Q: The starting design is a 115-residue nanobody against a bacterial DUF86 domain-containing protein.

Target: MKHPERVEDYLEHMVEAIDRAVSYLGPLNDVGALYQNPQVQDAVVRNIEVIGEAANHIQRMDPTFLEQHPELPWVELRGMRNKITHEYFDVDWQIVWGTVRTDLPILREQIRTLLIEQRHTHDQP

Starting binder: QLQLVESGGGLVQAGGSMRLSCAASRNILIPIMGWHRQAPGKQRELVAKIRGDSTDYADSVKGRFTISRDNTKNTVYLQMNSLKVEDTAVYYCAAIIFAYLFEYWGQGTQVTVSS

Backbone model:
Amino acid sequence: MKHPERVEDYLEHMVEAIDRAVSYLGPLNDVGALYQNPQVQDAVVRNIEVIGEAANHIQRMDPTFLEQHPELPWVELRGMRNKITHEYFDVDWQIVWGTVRTDLPILREQIRTLLIEQRHTHDQP
Amino acid sequence: QLQLVESGGGLVQAGGSMRLSCAASRNILIPIMGWHRQAPGKQRELVAKIRGDSTDYADSVKGRFTISRDNTKNTVYLQMNSLKVEDTAVYYCAAIIFAYLFEYWGQGTQVTVSS
Repeated sequence: MKHPERVEDYLEHMVEAIDRAVSYLGPLNDVGALYQNPQVQDAVVRNIEVIGEAANHIQRMDPTFLEQHPELPWVELRGMRNKITHEYFDVDWQIVWGTVRTDLPILREQIRTLLIEQRHTHDQP
Repeated sequence: QLQLVESGGGLVQAGGSMRLSCAASRNILIPIMGWHRQAPGKQRELVAKIRGDSTDYADSVKGRFTISRDNTKNTVYLQMNSLKVEDTAVYYCAAIIFAYLFEYWGQGTQVTVSS
């Protein structure tokens, strides 16, 4: 039996993953602190994967939704994990630092706007 | 795919002014937008970049060039004043998403400054 899964469920997964990634970097003063913390490294990369997985699910489930919301960087979201990884699992932590601290909070706000619109549309009697 | 379309280049006399425009095919609220240039025989170099309200300039253009953004038109501008012959180059618009993970480039527009 197929459970009901909606686009808004995956959008919520993306917001939660952004919040976790931002939270894990919050106590760190600079990218040097990230270099010294393998546990935070792993946790942040995992949440970047969650964002991409959620975007992939939305594309498979409702490709029209992606077309209707070109303001979100769908291609880049799905490709982000692979782009940050180099030879021998070497991750570009400078890029991860910048992405999580600067880009993802902006993305989070865009996704929250979509969630409000989706809930308003679906919840009308 | 993000597409960037540049306009506004051409020939101008030294001391003159010119404005370049770069129209983006999508609403691009996240990326860093910028202008790079490549003079004959030289490597491509950053001229100016903008992210939100924050701007940054190459030393060689500070005080003469201004980058600005109109998010309602998805367009970035480069106002170039007090042009010098050494400003002659092909100017490229670029969009950078997720801290340089994804780079998109326009076709380039020629700027020629004559003495």

How does the binder sit on the target?

A: All structures and outcomes here are computed predictions, and none is an experimental measurement. Numbering runs sequentially along each chain rather than by an antibody scheme.

The nanobody meets a mostly helical surface. In its CDR3, Phe98, Leu101 and Phe102 gather around target Met80, while Ile97 and Tyr104 touch target Glu76. CDR1 places Leu29 against target Gln110 and Ile30 near target Ile106. Binder Arg26 forms a salt bridge with target Glu76, and Arg51 in CDR2 forms another with target Asp103. Each variant is compared with its parent, the best design up to that point.

Q: Does changing binder Leu101 to Tyr disrupt association with the target?

A: Yes, association is predicted to weaken. Leucine rests against target Met80, Lys83 and Ile95, whereas the tyrosine variant has no reliable placement. The larger, polar-tipped ring may fit that space poorly. Leu101 stays.

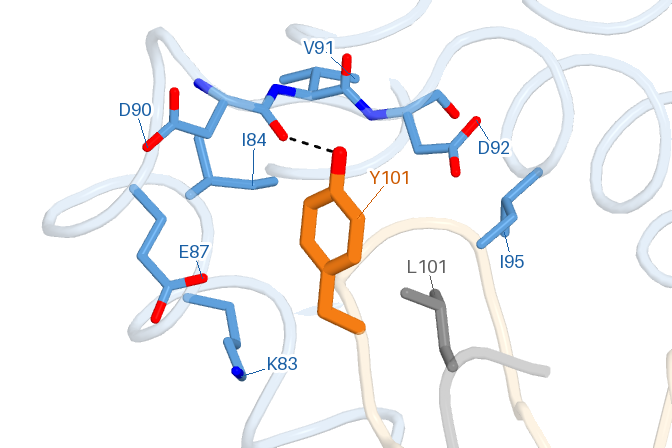
Binder Leu101 to Tyr, with the old side chain gray, the new one orange and target residues, including Lys83, Ile84 and Ile95, blue. Throughout, dashed lines are the polar contacts of just the one model drawn; only those that persist from model to model count as bonds in the text.

Q: Does Phe98 to Lys leave binding intact?

A: No, predicted binding is severely impaired. Phenylalanine lies among target Pro73, Glu76, Leu77, Met80, Thr99 and Asp103, and its backbone hydrogen-bonds to that threonine. The lysine variant cannot be positioned with confidence, plausibly because a flexible, charged chain suits this largely nonpolar pocket badly. The parent stands.

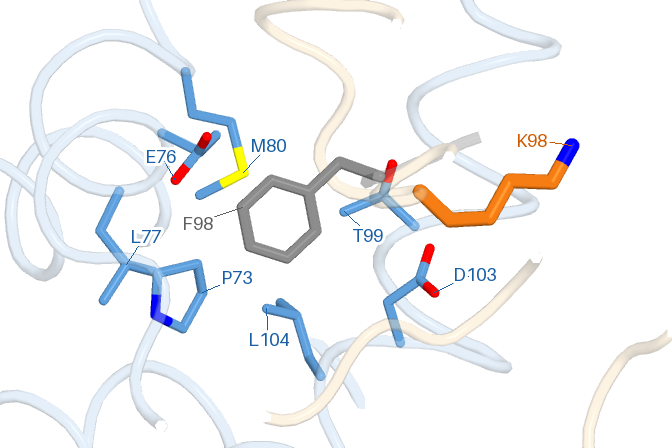
Binder Phe98 to Lys, overlaid on the parent's pose, with target Pro73, Leu77, Met80 and Thr99.

Q: Is the Ile30 to Tyr variant a tighter or a looser binder than the parent?

A: Tighter, by prediction. Isoleucine touches target Pro73, Asp103, Ile106 and Leu107, while tyrosine touches target Thr102 and Ile106. Nearby, binder Arg26 gains contact with target Val75, and binder Leu29 with target Pro73 and Ile106. The benefit may come from CDR1 resettling around the larger ring. This variant becomes the parent.

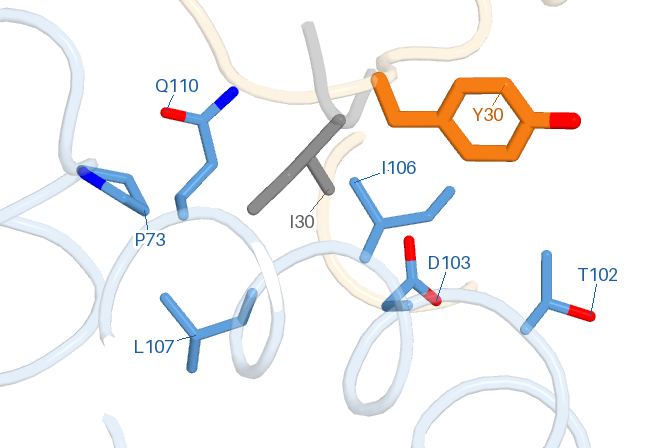
Binder Ile30 to Tyr beside target Pro73, Thr102, Asp103 and Ile106.

Q: What is the expected outcome of Phe102 to Asp?

A: Binding is likely to be greatly impaired. The binder's ring covers target Glu76, Gly79, Met80 and Lys83, and no dependable pose emerges with aspartate. A short acid probably loses that cover while bringing negative charge near target Glu76. Phe102 stays.

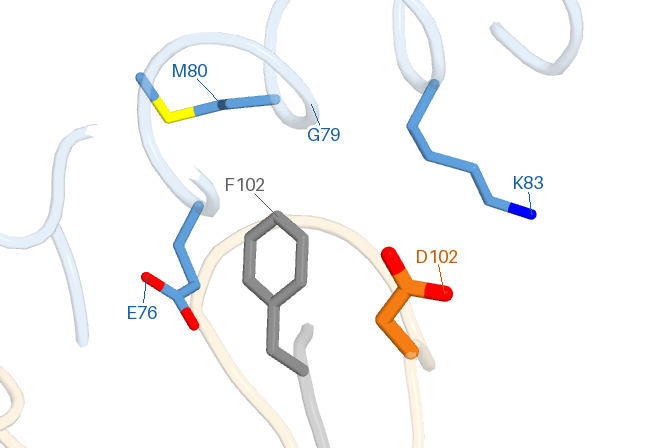
Binder Phe102 to Asp with target Glu76, Gly79, Met80 and Lys83.

Q: Following Ile97 to Leu, how does the binder compare with the parent?

A: It is predicted to bind comparably. Leucine keeps the contact with target Glu76 and adds target Pro73. These similarly sized nonpolar side chains seem to do the same job, and Ile97 is retained.

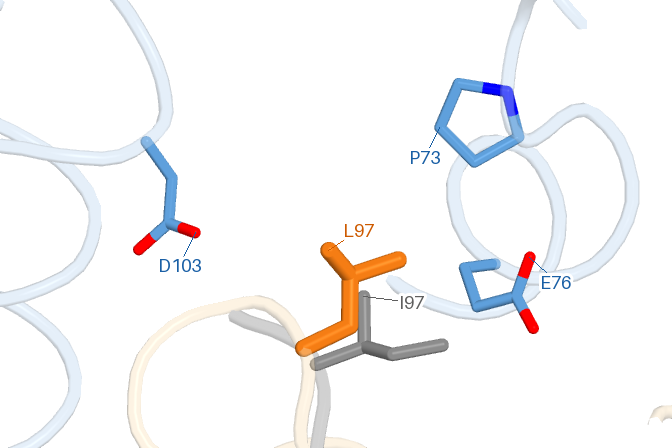
Binder Ile97 to Leu near target Pro73, Glu76 and Asp103.

Q: Does Ala99 to Gly disrupt association?

A: No, modelled association is essentially unaffected. Removing the methyl group loses packing against target Ile95 and Gly98, though glycine's backbone hydrogen-bonds to target Asp103. Binder Leu101 also trades target Lys83 for Ile84. The methyl appears dispensable, but with no gain, Ala99 stays.

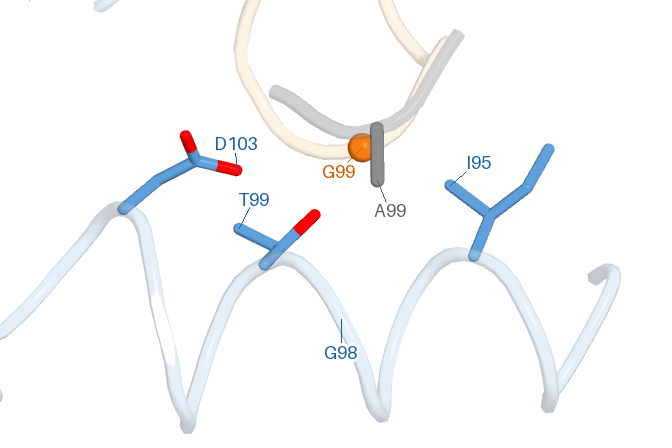
Binder Ala99 to Gly with target Ile95, Gly98, Thr99 and Asp103.

Q: Does Arg51 to Leu leave binding intact?

A: Yes, predicted binding hardly changes. The salt bridge to target Asp103 disappears, and leucine finds no lasting partner. CDR1 contacts shift toward target Pro70 and Glu71, with binder Leu29 leaving target Pro73, Ile106 and Leu107. Either the bridge adds little or the shift compensates. The edit is not kept.

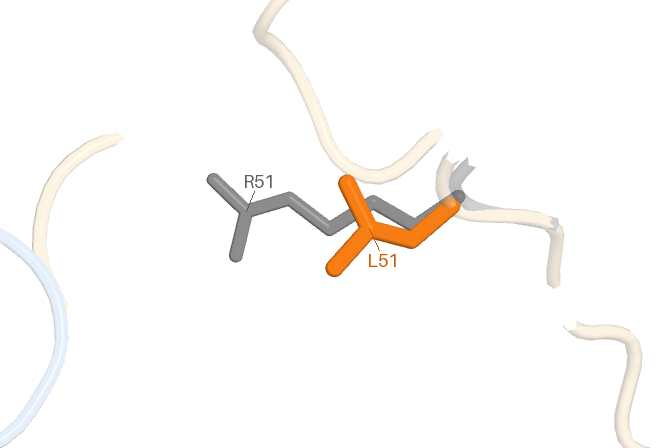
Binder Arg51 to Leu, with the parent overlaid on the new pose and no target residue near enough to draw.

Q: Is the Phe98 to His variant tighter or looser?

A: Much looser, according to the prediction. Phenylalanine's seat against target Pro73, Leu77 and Met80 gives way to an uncertain pose. Histidine is aromatic but smaller and more polar, so together with lysine it suggests that this pocket needs nonpolar bulk. Phe98 stays.

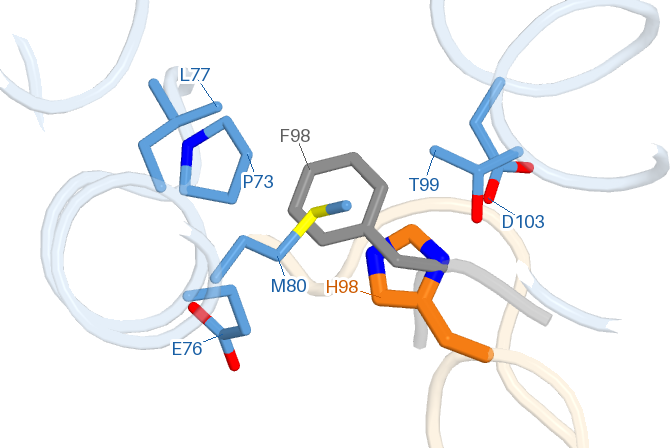
Binder Phe98 to His among target Pro73, Leu77, Met80 and Thr99.

Q: What outcome is expected for Leu29 to Thr?

A: Binding is likely to be greatly improved. Leucine lies against target Pro73, Ile106, Leu107 and Gln110, while threonine touches only Glu71 in a target loop. Binder Asn27 gains target Pro70, and binder Tyr30 exchanges target Ile106 for Pro73 and a hydrogen bond to the backbone of target Asp103. Binder Tyr100 loses contact with target Ile95.

A smaller, polar residue may let CDR1 sit more comfortably along that loop. A similar shift brings no gain with Arg51 to Leu, so the contacts alone do not explain the size of the effect. This variant becomes the parent.

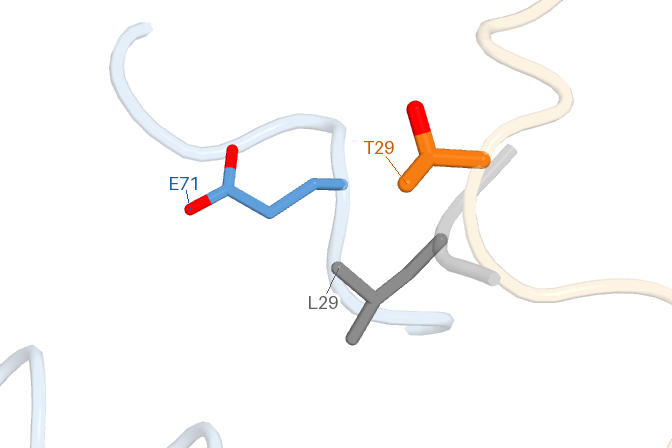
Binder Leu29 to Thr beside target Glu71, with the earlier binder overlaid on the new pose.

Q: Following Thr29 to Gln, how does binding compare?

A: It is predicted to be comparable. The longer glutamine also rests on target Glu71, suggesting that threonine's exact shape is not required. Thr29 stays.

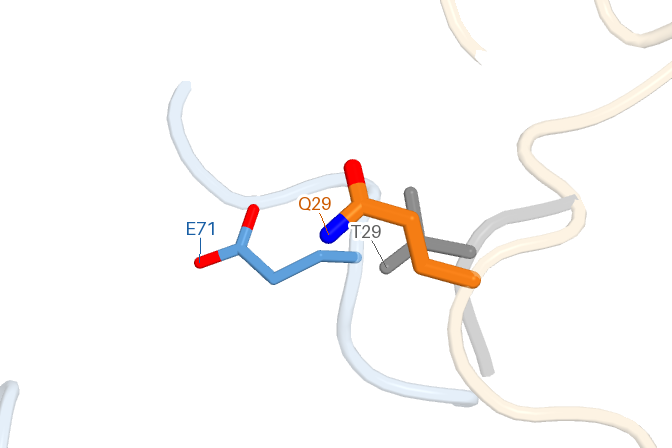
Binder Thr29 to Gln beside target Glu71.

Q: Does Arg51 to Ser disrupt association?

A: No, computed association is about the same. Serine makes no persistent contact, and target Asp103 loses both the salt bridge and the hydrogen bond from binder Tyr30 to its backbone. With leucine also tolerated, the bridge appears nonessential. The parent keeps Arg51.

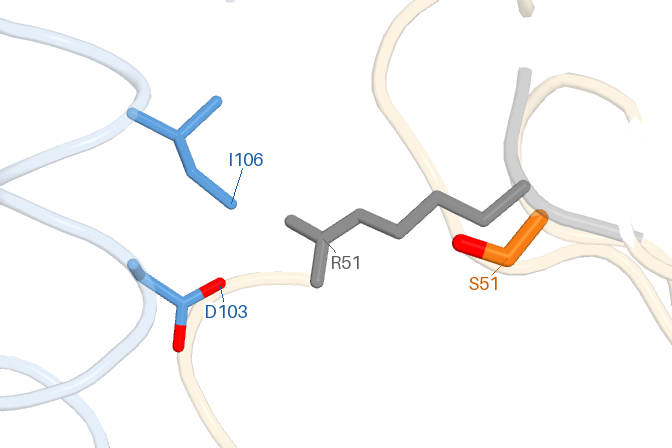
Binder Arg51 to Ser near target Asp103 and Ile106.

Q: Does Phe102 to Ser leave binding intact?

A: No, expected binding falls sharply. The ring spans target Glu76, Gly79, Met80 and Lys83, but the serine variant yields no trustworthy pose. Since serine is uncharged, losing the broad side chain seems damaging even without charge repulsion. Phe102 stays.

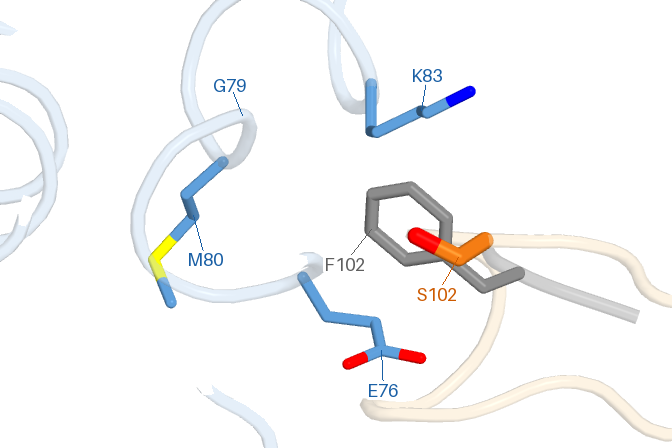
Binder Phe102 to Ser with target Glu76, Gly79, Met80 and Lys83.

Q: Is the Ile97 to Met variant tighter or looser?

A: Neither, as predicted affinity roughly matches the parent's. Both side chains touch target Pro73 and Glu76. Binder Phe98 gains a backbone hydrogen bond to target Asp103, while binder Phe102 loses target Gly79. The position seems to accept several nonpolar shapes, and Ile97 remains.

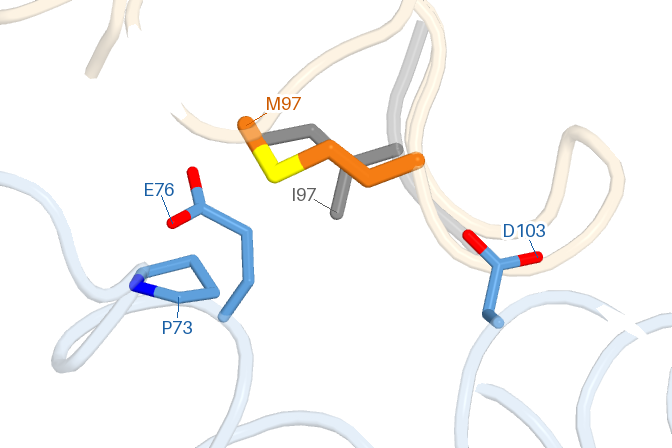
Binder Ile97 to Met near target Pro73, Glu76 and Asp103.

Q: What is the expected outcome of Tyr100 to Gly?

A: Binding is likely improved. This CDR3 tyrosine has no stable contact in the parent, and glycine only grazes target Ile95, so direct packing explains little. Binder Phe98 gains a backbone hydrogen bond to target Asp103, though that bond also appears with Ile97 to Met without benefit. Glycine's flexibility may help the loop settle. This variant becomes the parent.

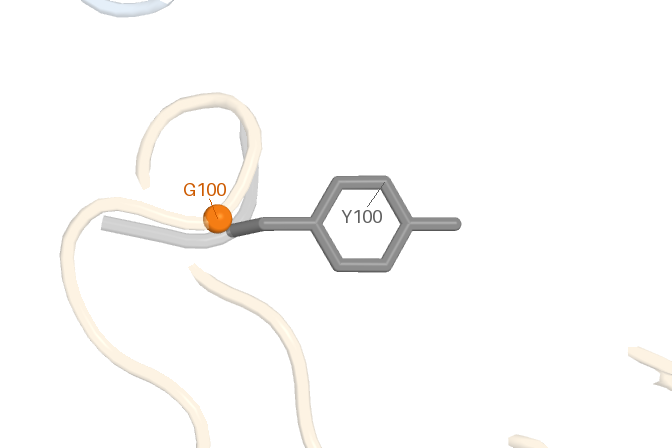
Binder Tyr100 to Gly, with no target residue near enough to draw.

Q: Following Thr29 to Asp, how does the binder compare?

A: It is modelled as binding about equally well. Aspartate keeps the contact with target Glu71 despite their like charges, perhaps because water screens them. Thr29 stays.

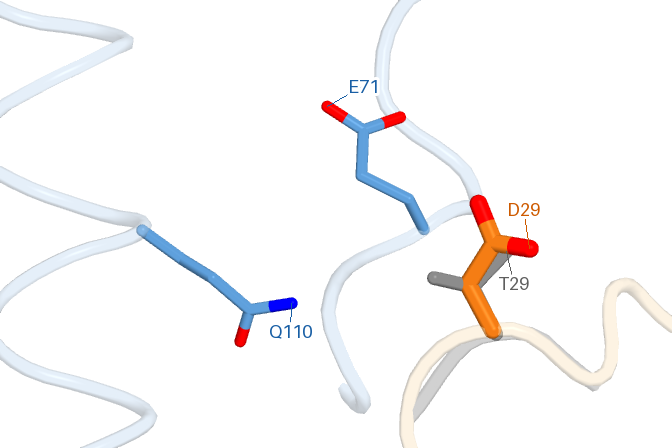
Binder Thr29 to Asp with target Glu71 and Gln110.

Q: Does Phe102 to Glu disrupt association?

A: Yes, predicted association weakens. Glutamate still touches target Glu76 and forms a salt bridge with target Lys83, but loses target Gly79 and Met80. The bridge may explain why the setback is milder than with aspartate or serine, although the parents differ. It apparently cannot replace the ring, and Phe102 stays.

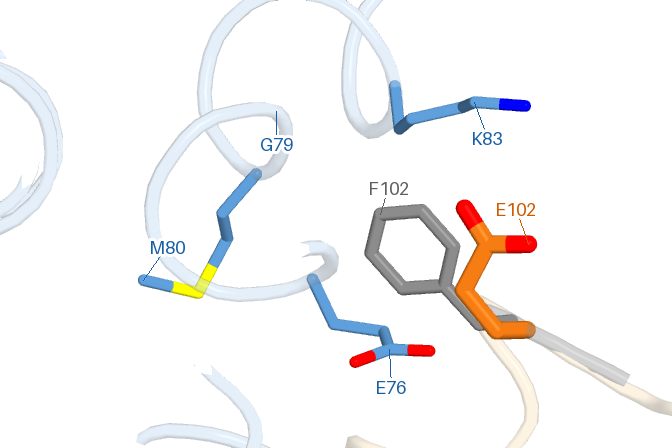
Binder Phe102 to Glu with target Glu76, Gly79, Met80 and Lys83.

Q: Does Thr29 to Asn leave binding intact?

A: Yes, it is predicted to be essentially untouched. Asparagine meets target Glu71 just as threonine, glutamine and aspartate do, consistent with a position open to varied polar residues. The parent stands.

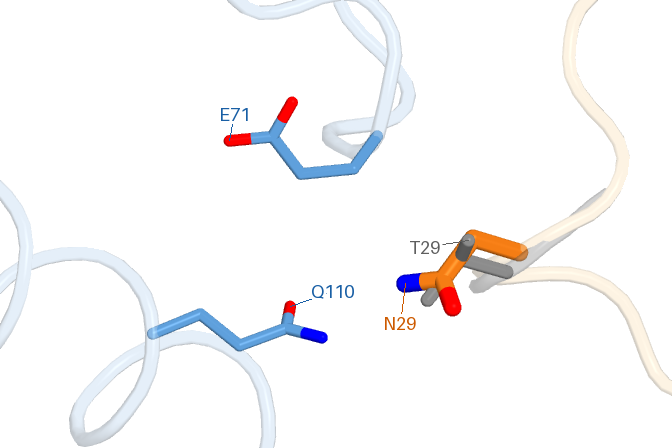
Binder Thr29 to Asn with target Glu71 and Gln110.

Q: Which design comes out best overall?

A: The one combining Leu29 to Thr, Ile30 to Tyr and Tyr100 to Gly. It is predicted to bind far better than the start, and its interface is modelled with confidence.

Its sequence is: QLQLVESGGGLVQAGGSMRLSCAASRNITYPIMGWHRQAPGKQRELVAKIRGDSTDYADSVKGRFTISRDNTKNTVYLQMNSLKVEDTAVYYCAAIIFAGLFEYWGQGTQVTVSS

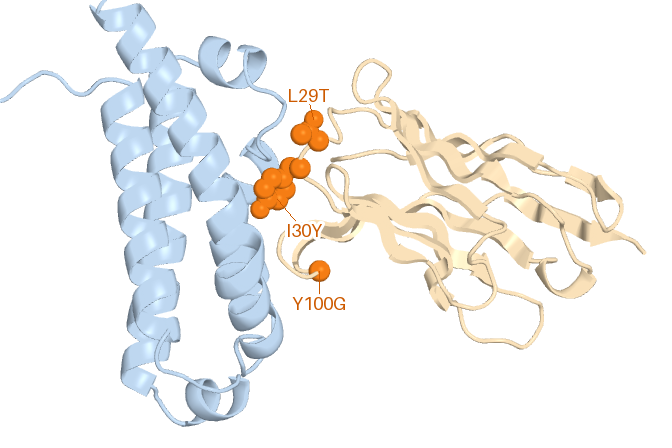
The whole final complex, with the target pale blue, the binder pale orange and side chains that differ from the start as orange spheres.

Q: What does this target want from a binder?

A: The predictions favor a nonpolar CDR3 core around target Met80, with phenylalanine at binder positions 98 and 102 and leucine at 101. They favor glycine over tyrosine at binder position 100 and, in CDR1, tyrosine at 30 beside a polar residue at 29 facing target Glu71.

Elsewhere the binder has more freedom: position 97 accepts isoleucine, leucine or methionine, 99 accepts alanine or glycine, and 51 can do without its salt bridge. The predictions argue against leucine at 29, tyrosine at 101 and, above all, replacing either core phenylalanine with a polar or charged residue, even one that gains a salt bridge.